# Antibody variants against a DivIVA domain-containing protein

Our target is a DivIVA domain-containing protein: MDESRRTPDGDIFTPPVVVRPPTRGARPYRRVEIYGRLVGKAYTAEDVAEFIRRAGVDDPDLDDPDLVGWRGGDATVWTAE

We start from this Fv, its heavy chain (HC) and light chain (LC) each numbered sequentially: VH: QVQLVQSGAEVKKPGASVKVSCKGSGYTFTDYLMHWVRQAPGQRLEWIGEIDPEDGETKYNQKFKGRVTLTVDISASTAYMELSSLRSEDTAVYYCARGGGPEVEENLIYIWGQGTLVTVSS VL: DVVMTQSPLSLPVTPGEPASISCRSSQSDPYGLLNFLFNWYLQKPGQSPQLLIYGASNRASGVPDRFSGSGSGTDFTLKISRVEAEDVGVYYCMQDIGNSATFGQGTKVEIK

Computed backbone of the complex, before any changes:
Amino acid sequence: MDESRRTPDGDIFTPPVVVRPPTRGARPYRRVEIYGRLVGKAYTAEDVAEFIRRAGVDDPDLDDPDLVGWRGGDATVWTAE
Amino acid sequence: QVQLVQSGAEVKKPGASVKVSCKGSGYTFTDYLMHWVRQAPGQRLEWIGEIDPEDGETKYNQKFKGRVTLTVDISASTAYMELSSLRSEDTAVYYCARGGGPEVEENLIYIWGQGTLVTVSS
Amino acid sequence: DVVMTQSPLSLPVTPGEPASISCRSSQSDPYGLLNFLFNWYLQKPGQSPQLLIYGASNRASGVPDRFSGSGSGTDFTLKISRVEAEDVGVYYCMQDIGNSATFGQGTKVEIK
């Protein structure tokens, strides 16, 4: 979804929040980036929302593609399978 | 007690390479990013790059144009910074610094080593 | 490229008086997330830098409550409510965006 969007310079649009794919293992997590910097591990979508709230965005819309880019599955995907 | 202990001062000729080590103790080495920052005499702090010991992923300041390589030896809990093609302008104190960890901001440049002076002289 | 501009660059103080340091980021903040990436460091004479404030306003562990940080948009402020002799050194703001962590020029705080 996000890869279909480009900046005016032709680069791939990257929203300010990026959620990496879930890891493999017994307790999968997704790493969260804000402006390209790692901020922590999320085990649920609520953990992602909490990172964004701590950054000062009340009531973040995790489905807003201008705010959050989900890599390797949307907000319902929390395993590598 | 979290500590980062760096290797000793180095004197190098222009064109040589230097490899600075940073041994971490008092924490789980793979849980935290390792940053490298330098400070030339009388100058501001300058970020060099970072490495995630868990998967070896690196990010580098574009300014160094591939002259820097960051690595880790997990079994020794040690991070390394290698800077090649040294110039006199690379004379600086080089610091390693540990990140904030998985429960806080991982990108945080938080716990600093004692610094390693690298002198590049003709 | 992000430019961090501190003011003042030199700040003589009397112990017991307040001090204030400003920092401005050249990075636009259309999503209101810039505070999260903004930090303050102190480098005391002859020492490694130490983290004082992270995320614009959170004191790092062991930092006295006379230090406080605030920010709005691209403008950030570090305050010391009552300066002590041990607070001398160079204060750096820093912002960590993308593949770049950028420090300000530094503000030298000294007695007198």
């Amino acid at each position: 979804m996000d890869e279909s969007r480009r900046t005016p310079d032709g680069d791939i649009f990257t929203p300010p929040v990026v959620v990496r794919p879930p890891t493999r293992g017994a307790r999968p997590y997704r790493r969260v980036e804000i402006y390209g910097r790692l901020v922590g591990k999320a085990y649920t979508a609520e953990d992602v929302a909490e990172f964004i709230r701590r950054a000062g965005v009340d009531d973040p819309d995790l489905d807003d593609p201008d705010l959050v880019g989900w890599r390797g599955g949307d907000a319902t995907v929390w395993t590598a399978e | 007690q979290v500590q980062l202990v760096q290797s000793g001062a180095e004197v190098k000729k222009p064109g040589a390479s230097v490899k600075v080590s940073c041994k971490g103790s008092g924490y789980t080495f793979t849980d935290y990013l390792m940053h490298w920052v330098r400070q030339a005499p009388g100058q501001r702090l300058e970020w060099i790059g970072e490495i995630d010991p868990e998967d070896g992923e690196t990010k580098y300041n574009q300014k160094f144009k591939g002259r820097v390589t960051l690595t880790v030896d997990i079994s020794a809990s040690t991070a390394y910074m290698e800077l090649s093609s040294l110039r006199s302008e690379d004379t600086a104190v080089y610091y390693c610094a540990r990140g904030g960890g998985p429960e806080v901001e991982e990108n945080l440049i938080y716990i600093w080593g004692q610094g390693t002076l690298v002198t590049v002289s003709s | 490229d992000v430019v961090m501009t501190q003011s003042p660059l030199s700040l003589p103080v009397t112990p017991g008086e307040p001090a204030s340091i400003s920092c401005r980021s050249s990075q636009s903040d259309p999503y209101g997330l810039l505070n999260f990436l903004f930090n303050w460091y102190l480098q005391k004479p002859g020492q490694s830098p130490q983290l004082l404030i992270y995320g614009a306003s959170n004191r790092a562990s062991g930092v006295p409550d006379r230090f406080s940080g605030s920010g709005s948009g691209t403008d950030f402020t570090l305050k010391i409510s009552r300066v002590e002799a041990e607070d001398v050194g160079v204060y750096y703001c820093m912002q960590d965006i993308g593949n770049s962590a950028t420090f300000g020029q530094g503000t030298k705080v000294e007695i007198k």

Every structure and every effect described here is a computed prediction, not a measurement.

## CDR-L3 and target R37

The first design makes the swap LC D96S, and the predicted verdict is highly beneficial. The aspartate, in CDR-L3, forms a salt bridge with target R37. Serine gives that up but still rests against the arginine. Nearby, LC L37 comes into contact with R37, while HC N107 leaves it and gains a hydrogen bond to the backbone of target L38.

Why would losing a salt bridge help? HC E50 already pairs with R37, so burying another carboxylate here may cost more than it returns. This design becomes the running best.

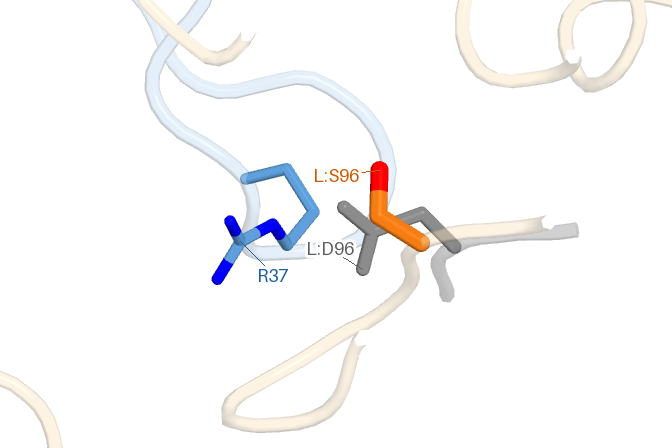
LC D96S beside target R37, with the old side chain in gray, the new one in orange and the target in blue. These views use one predicted model apiece and draw its polar contacts as dashes; the description keeps to bonds found in a majority of the models.

The bottom line on LC S96H is poorer predicted binding. Histidine lies against target R37 and even adds a hydrogen bond to it. But CDR-H3 loses hydrogen bonds to the target's backbone, from HC E106 to V39 and from HC N107 to L38. The bulky ring may be disturbing the neighboring loop's fit, and we keep serine.

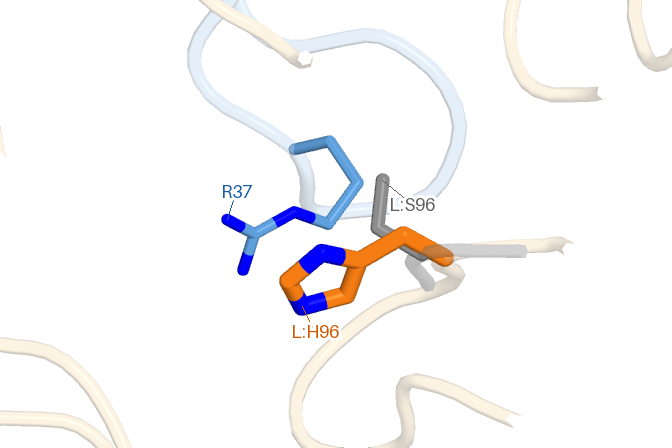
LC S96H next to target R37.

The LC S96G variant is expected to bind on par with the running best. Glycine only grazes target R37, while HC N107 regains its contact with that arginine. So the serine hydroxyl seems dispensable, and what probably matters is being small and uncharged. Serine stays.

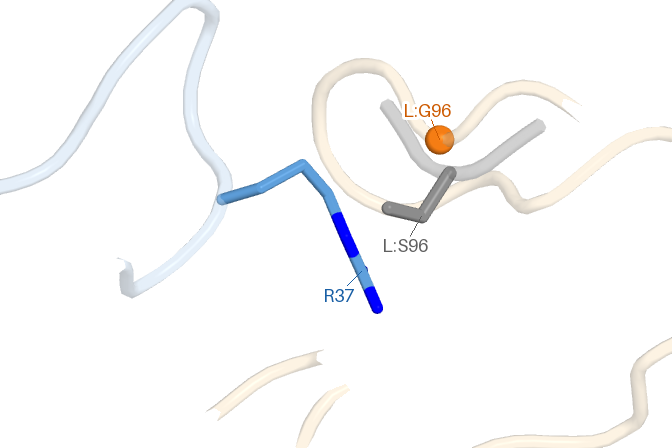
LC S96G, shown with target R37.

## The light chain around target Y35

With LC I97V, the modelled interaction is undisturbed. The isoleucine, in CDR-L3, leans on target Y35. Valine, one carbon shorter, only brushes Y35 and R37, while LC S96 picks up a hydrogen bond to R37. The loss and gain may offset each other, and we continue with isoleucine.

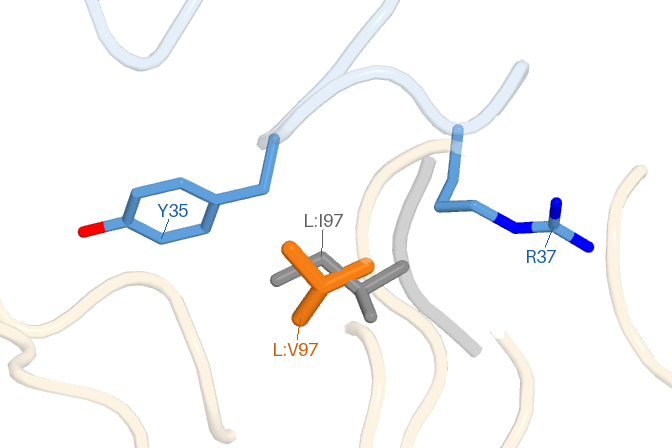
LC I97V near target Y35 and R37.

Assuming the binder acquires LC P30L, the complex is predicted to be about as stable as before. Proline and leucine both make only glancing contact with target Y35 from this CDR-L1 position. Next door, LC D29 loses its hydrogen bond to Y35, at no evident net cost. The swap is not carried forward.

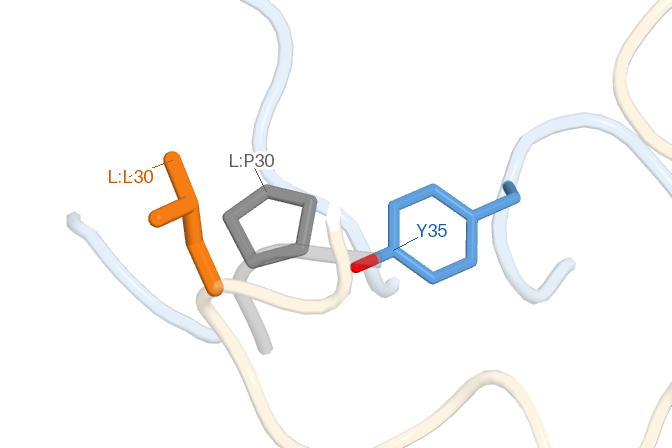
LC P30L and target Y35.

## CDR-H3 and CDR-L1 around target L38 and V39

Now take HC N107S, where the computed verdict is beneficial. This CDR-H3 residue pairs backbone to backbone with L38, on a target strand, and makes a further hydrogen bond to that same backbone. Serine preserves both, and its packing shifts from L38 to R37. A shorter polar side chain plausibly makes the same bonds with an easier fit. HC N107S joins LC D96S in the running best.

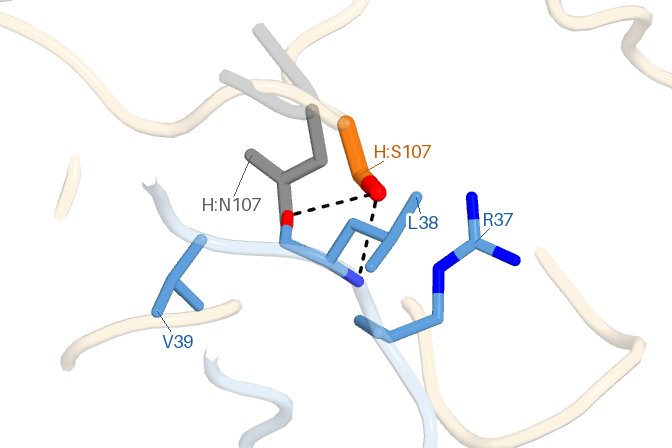
HC N107S along target R37, L38 and V39.

For LC F36Y, the bottom line is that predicted binding is essentially unaffected. The phenylalanine, in CDR-L1, sits between I34 and V39 on the target's strands and R54 and A55 on its helix. Tyrosine retains those contacts and adds a hydrogen bond to R54, which may only repay the cost of taking its hydroxyl out of water. The running best is unchanged.

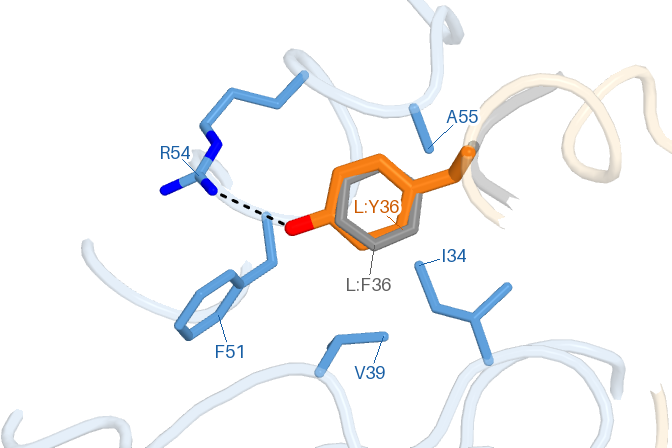
LC F36Y among target I34, V39, F51, R54 and A55.

The HC E105P variant is expected to bind more strongly than the running best. Glutamate and proline both lie against target V39, and the new contact is a little way along CDR-H3, where HC S107 now packs against target L38. Proline restricts the backbone, so it may hold the loop in a shape that suits the strand, although removing the charge could also contribute. We carry this swap forward.

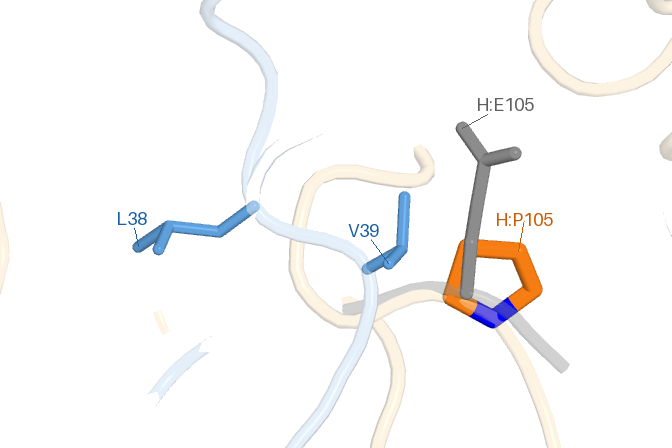
HC E105P beside target L38 and V39.

HC V104R leaves the predicted interaction much as it is. Valine and arginine alike scarcely reach target V39, which may be why this CDR-H3 position accepts so different a side chain. Elsewhere, LC L33 loses its contact with target I34, with no apparent penalty. We keep valine.

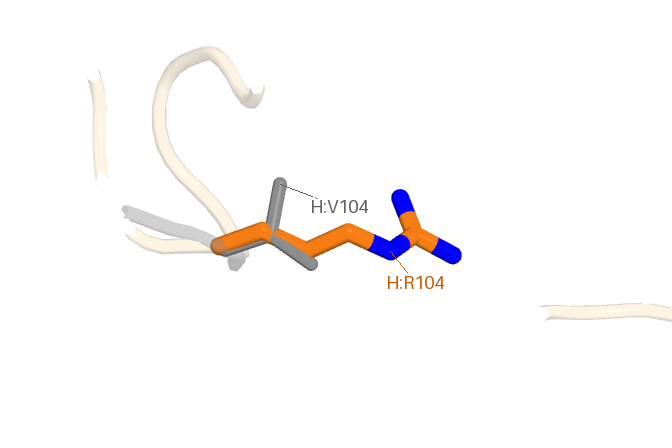
HC V104R, with no target residue close enough to be drawn.

## The CDR-L1 face and the flanks of CDR-H3

If the binder takes on LC Y31V, the modelled complex is about as stable as before. The tyrosine spans P16 and L67, both in target loops. The smaller valine holds on to P16 alone, which suggests that reaching L67 adds little. Tyrosine remains in the running best.

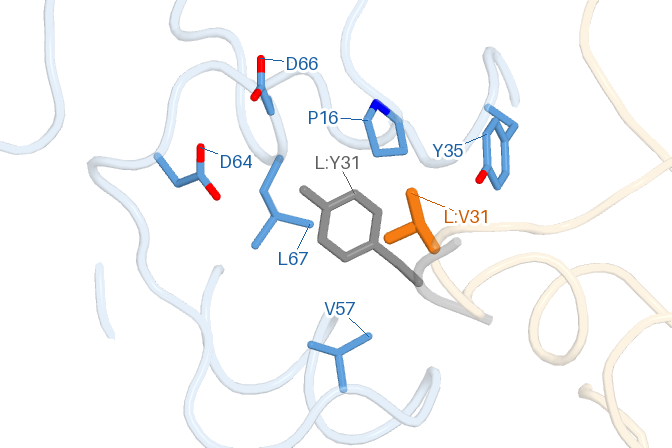
LC Y31V with nearby target residues, including P16 and L67.

Back in CDR-H3, the predicted verdict on HC V104M is inconsequential. Methionine, like valine, only skims target V39. HC E106 gains a backbone hydrogen bond with target L38, but that brings no clear benefit. Branched, charged and flexible side chains all fare alike here, and valine stays.

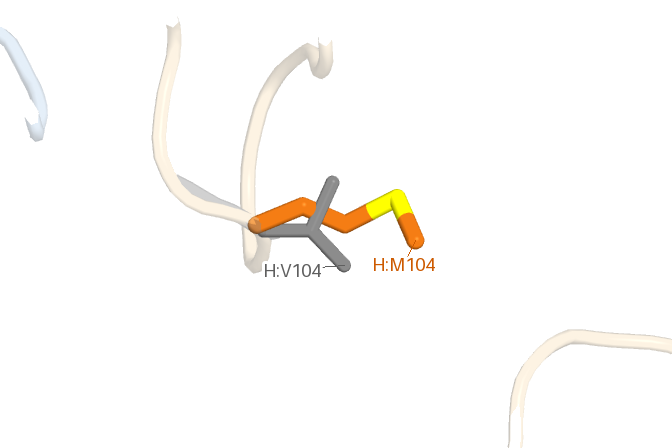
HC V104M, with no target residue in drawing range.

Next comes LC F36Y again, now in a binder carrying HC E105P, and the bottom line is improved predicted binding. Tyrosine keeps the ring's contacts with target V39, R54 and A55, gives up I34, and this time makes no hydrogen bond of its own to R54. Instead, the backbone of HC P102 bonds to that arginine.

The proline at HC 105 is the only sequence difference between the two tests, so the tyrosine's value appears to depend on it, perhaps through how CDR-H3 sits against R54. LC F36Y enters the running best.

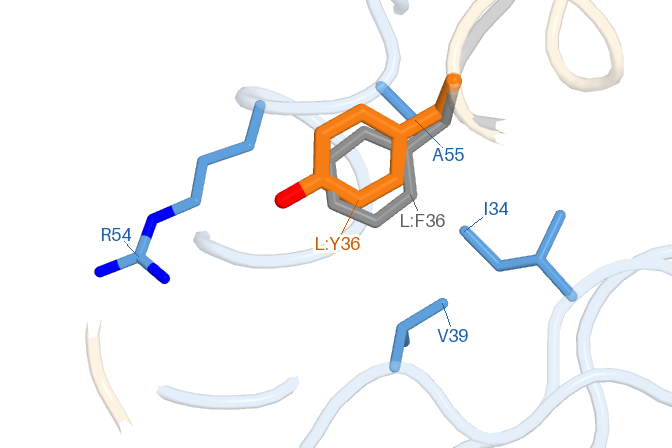
LC F36Y with target I34, V39, R54 and A55.

The HC Y110E variant is predicted to bind about as well as the running best. Neither the aromatic ring nor the carboxylate makes a consistent contact with the target from this end of CDR-H3, so the change in chemistry probably goes unfelt at the interface. We retain tyrosine.

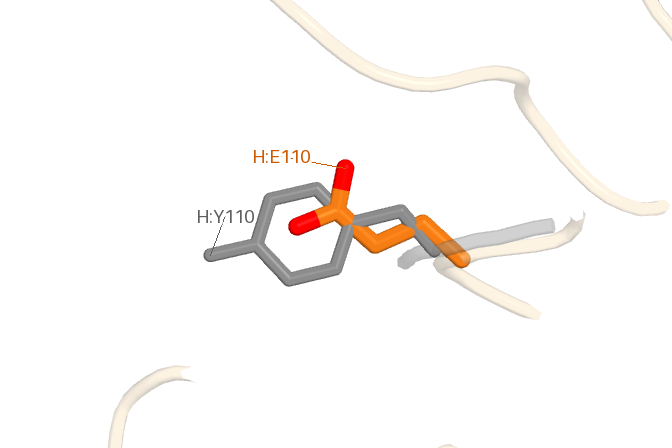
HC Y110E, with no target residue near enough to show.

Due to LC L37Y, the modelled interaction is severely undermined. The leucine, in CDR-L1, nestles against target I34 and R37. Tyrosine touches both, hydrogen-bonds to their backbones and reaches V39 too. HC E54 also gains a hydrogen bond to target Y29, and HC E106 gains one to the backbone of target G40.

Against that, HC P105 comes away from target V39, and LC D29 no longer packs against target Y35. The contacts alone don't explain so large a drop, though the bigger ring may crowd its neighbors out of place. Leucine stays.

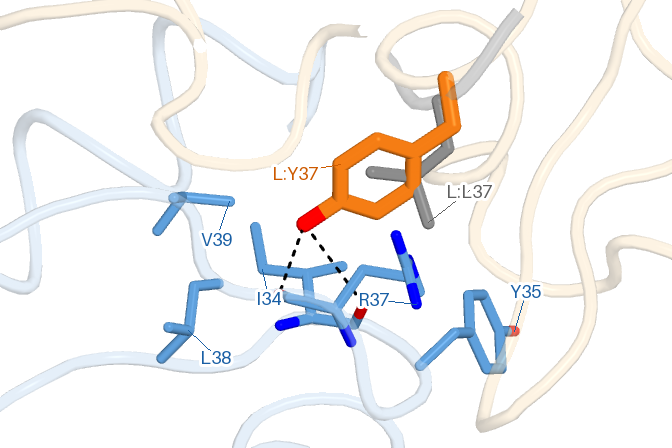
LC L37Y against target I34, Y35, R37, L38 and V39.

Suppose the binder acquires LC D29P: the complex is then expected to be less stable. The aspartate both touches target Y35 and hydrogen-bonds to it, and proline keeps only the packing. Y35 gains a bond to the backbone of LC P30 and a contact with LC L37, but these don't rescue the design.

Remember that LC P30L loses the same aspartate bond without penalty. The trouble may therefore lie in proline's constraint on CDR-L1, or in the missing charge. We keep aspartate.

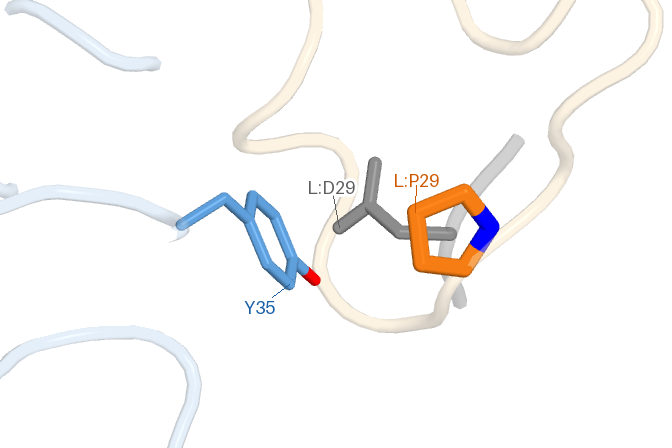
LC D29P beside target Y35.

## CDR-H3 at the backbone of target L38

For HC S107V, the computed verdict is detrimental. Valine preserves the backbone pairing with target L38 and the contact with R37, but loses serine's additional hydrogen bond and its packing against L38. HC K59 also loses its bond to the backbone of target G36, and LC D29 its packing against target Y35. Asparagine and serine can both offer a side-chain hydrogen bond, whereas valine puts a branched, nonpolar group beside a polar backbone, which likely accounts for the decline. Serine stays.

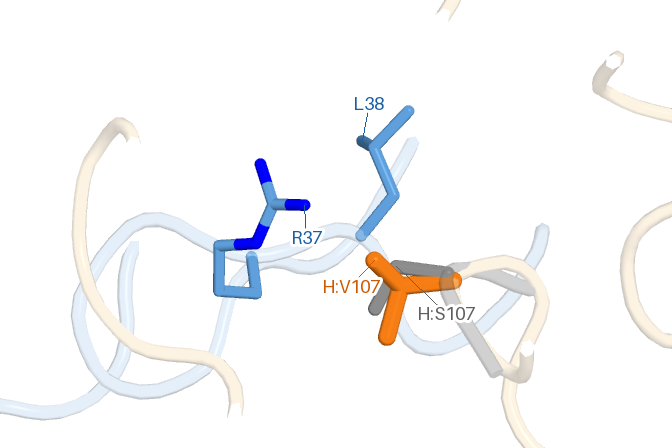
HC S107V next to target R37 and L38.

## The interface as a whole

The best design overall is LC D96S + LC F36Y + HC E105P + HC N107S. It is predicted to bind far better than the start, and its interface is modelled with confidence.

Here is its sequence: VH: QVQLVQSGAEVKKPGASVKVSCKGSGYTFTDYLMHWVRQAPGQRLEWIGEIDPEDGETKYNQKFKGRVTLTVDISASTAYMELSSLRSEDTAVYYCARGGGPEVPESLIYIWGQGTLVTVSS VL: DVVMTQSPLSLPVTPGEPASISCRSSQSDPYGLLNYLFNWYLQKPGQSPQLLIYGASNRASGVPDRFSGSGSGTDFTLKISRVEAEDVGVYYCMQSIGNSATFGQGTKVEIK

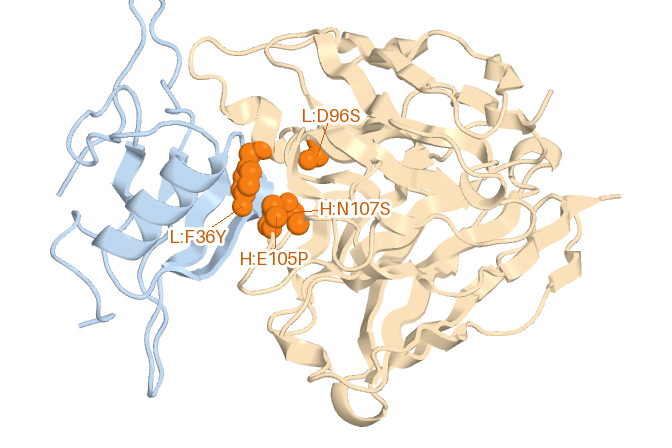
The whole final complex, with the target in pale blue, the binder in pale orange and the side chains that differ from the start as orange spheres.

So what does this target want? The predictions favor a binder that grips the stretch from I34 to G40 with both chains. HC E106 and HC S107 pair with the backbone of target V39 and L38, and LC G98 with that of target Y35. Around them, acidic residues meet the target's arginines: HC E50 at R37, HC D52 and HC E106 at R31, and HC E57 at R20. Those acids are never swapped here, so their individual worth is untested.

For side chains, the predictions favor something small and uncharged at LC 96, something small and polar at HC 107, and proline at HC 105. With that proline present, they prefer tyrosine at LC 36, against the target's helix. They also favor keeping leucine at LC 37 and aspartate at LC 29. HC 104, HC 110, LC 30, LC 31 and LC 97 tolerate the swaps tried.

They argue against aspartate or histidine at LC 96, tyrosine at LC 37, proline at LC 29 and valine at HC 107. Around target R37 especially, the predictions favor a compact side chain over a larger one that offers an extra salt bridge or hydrogen bond.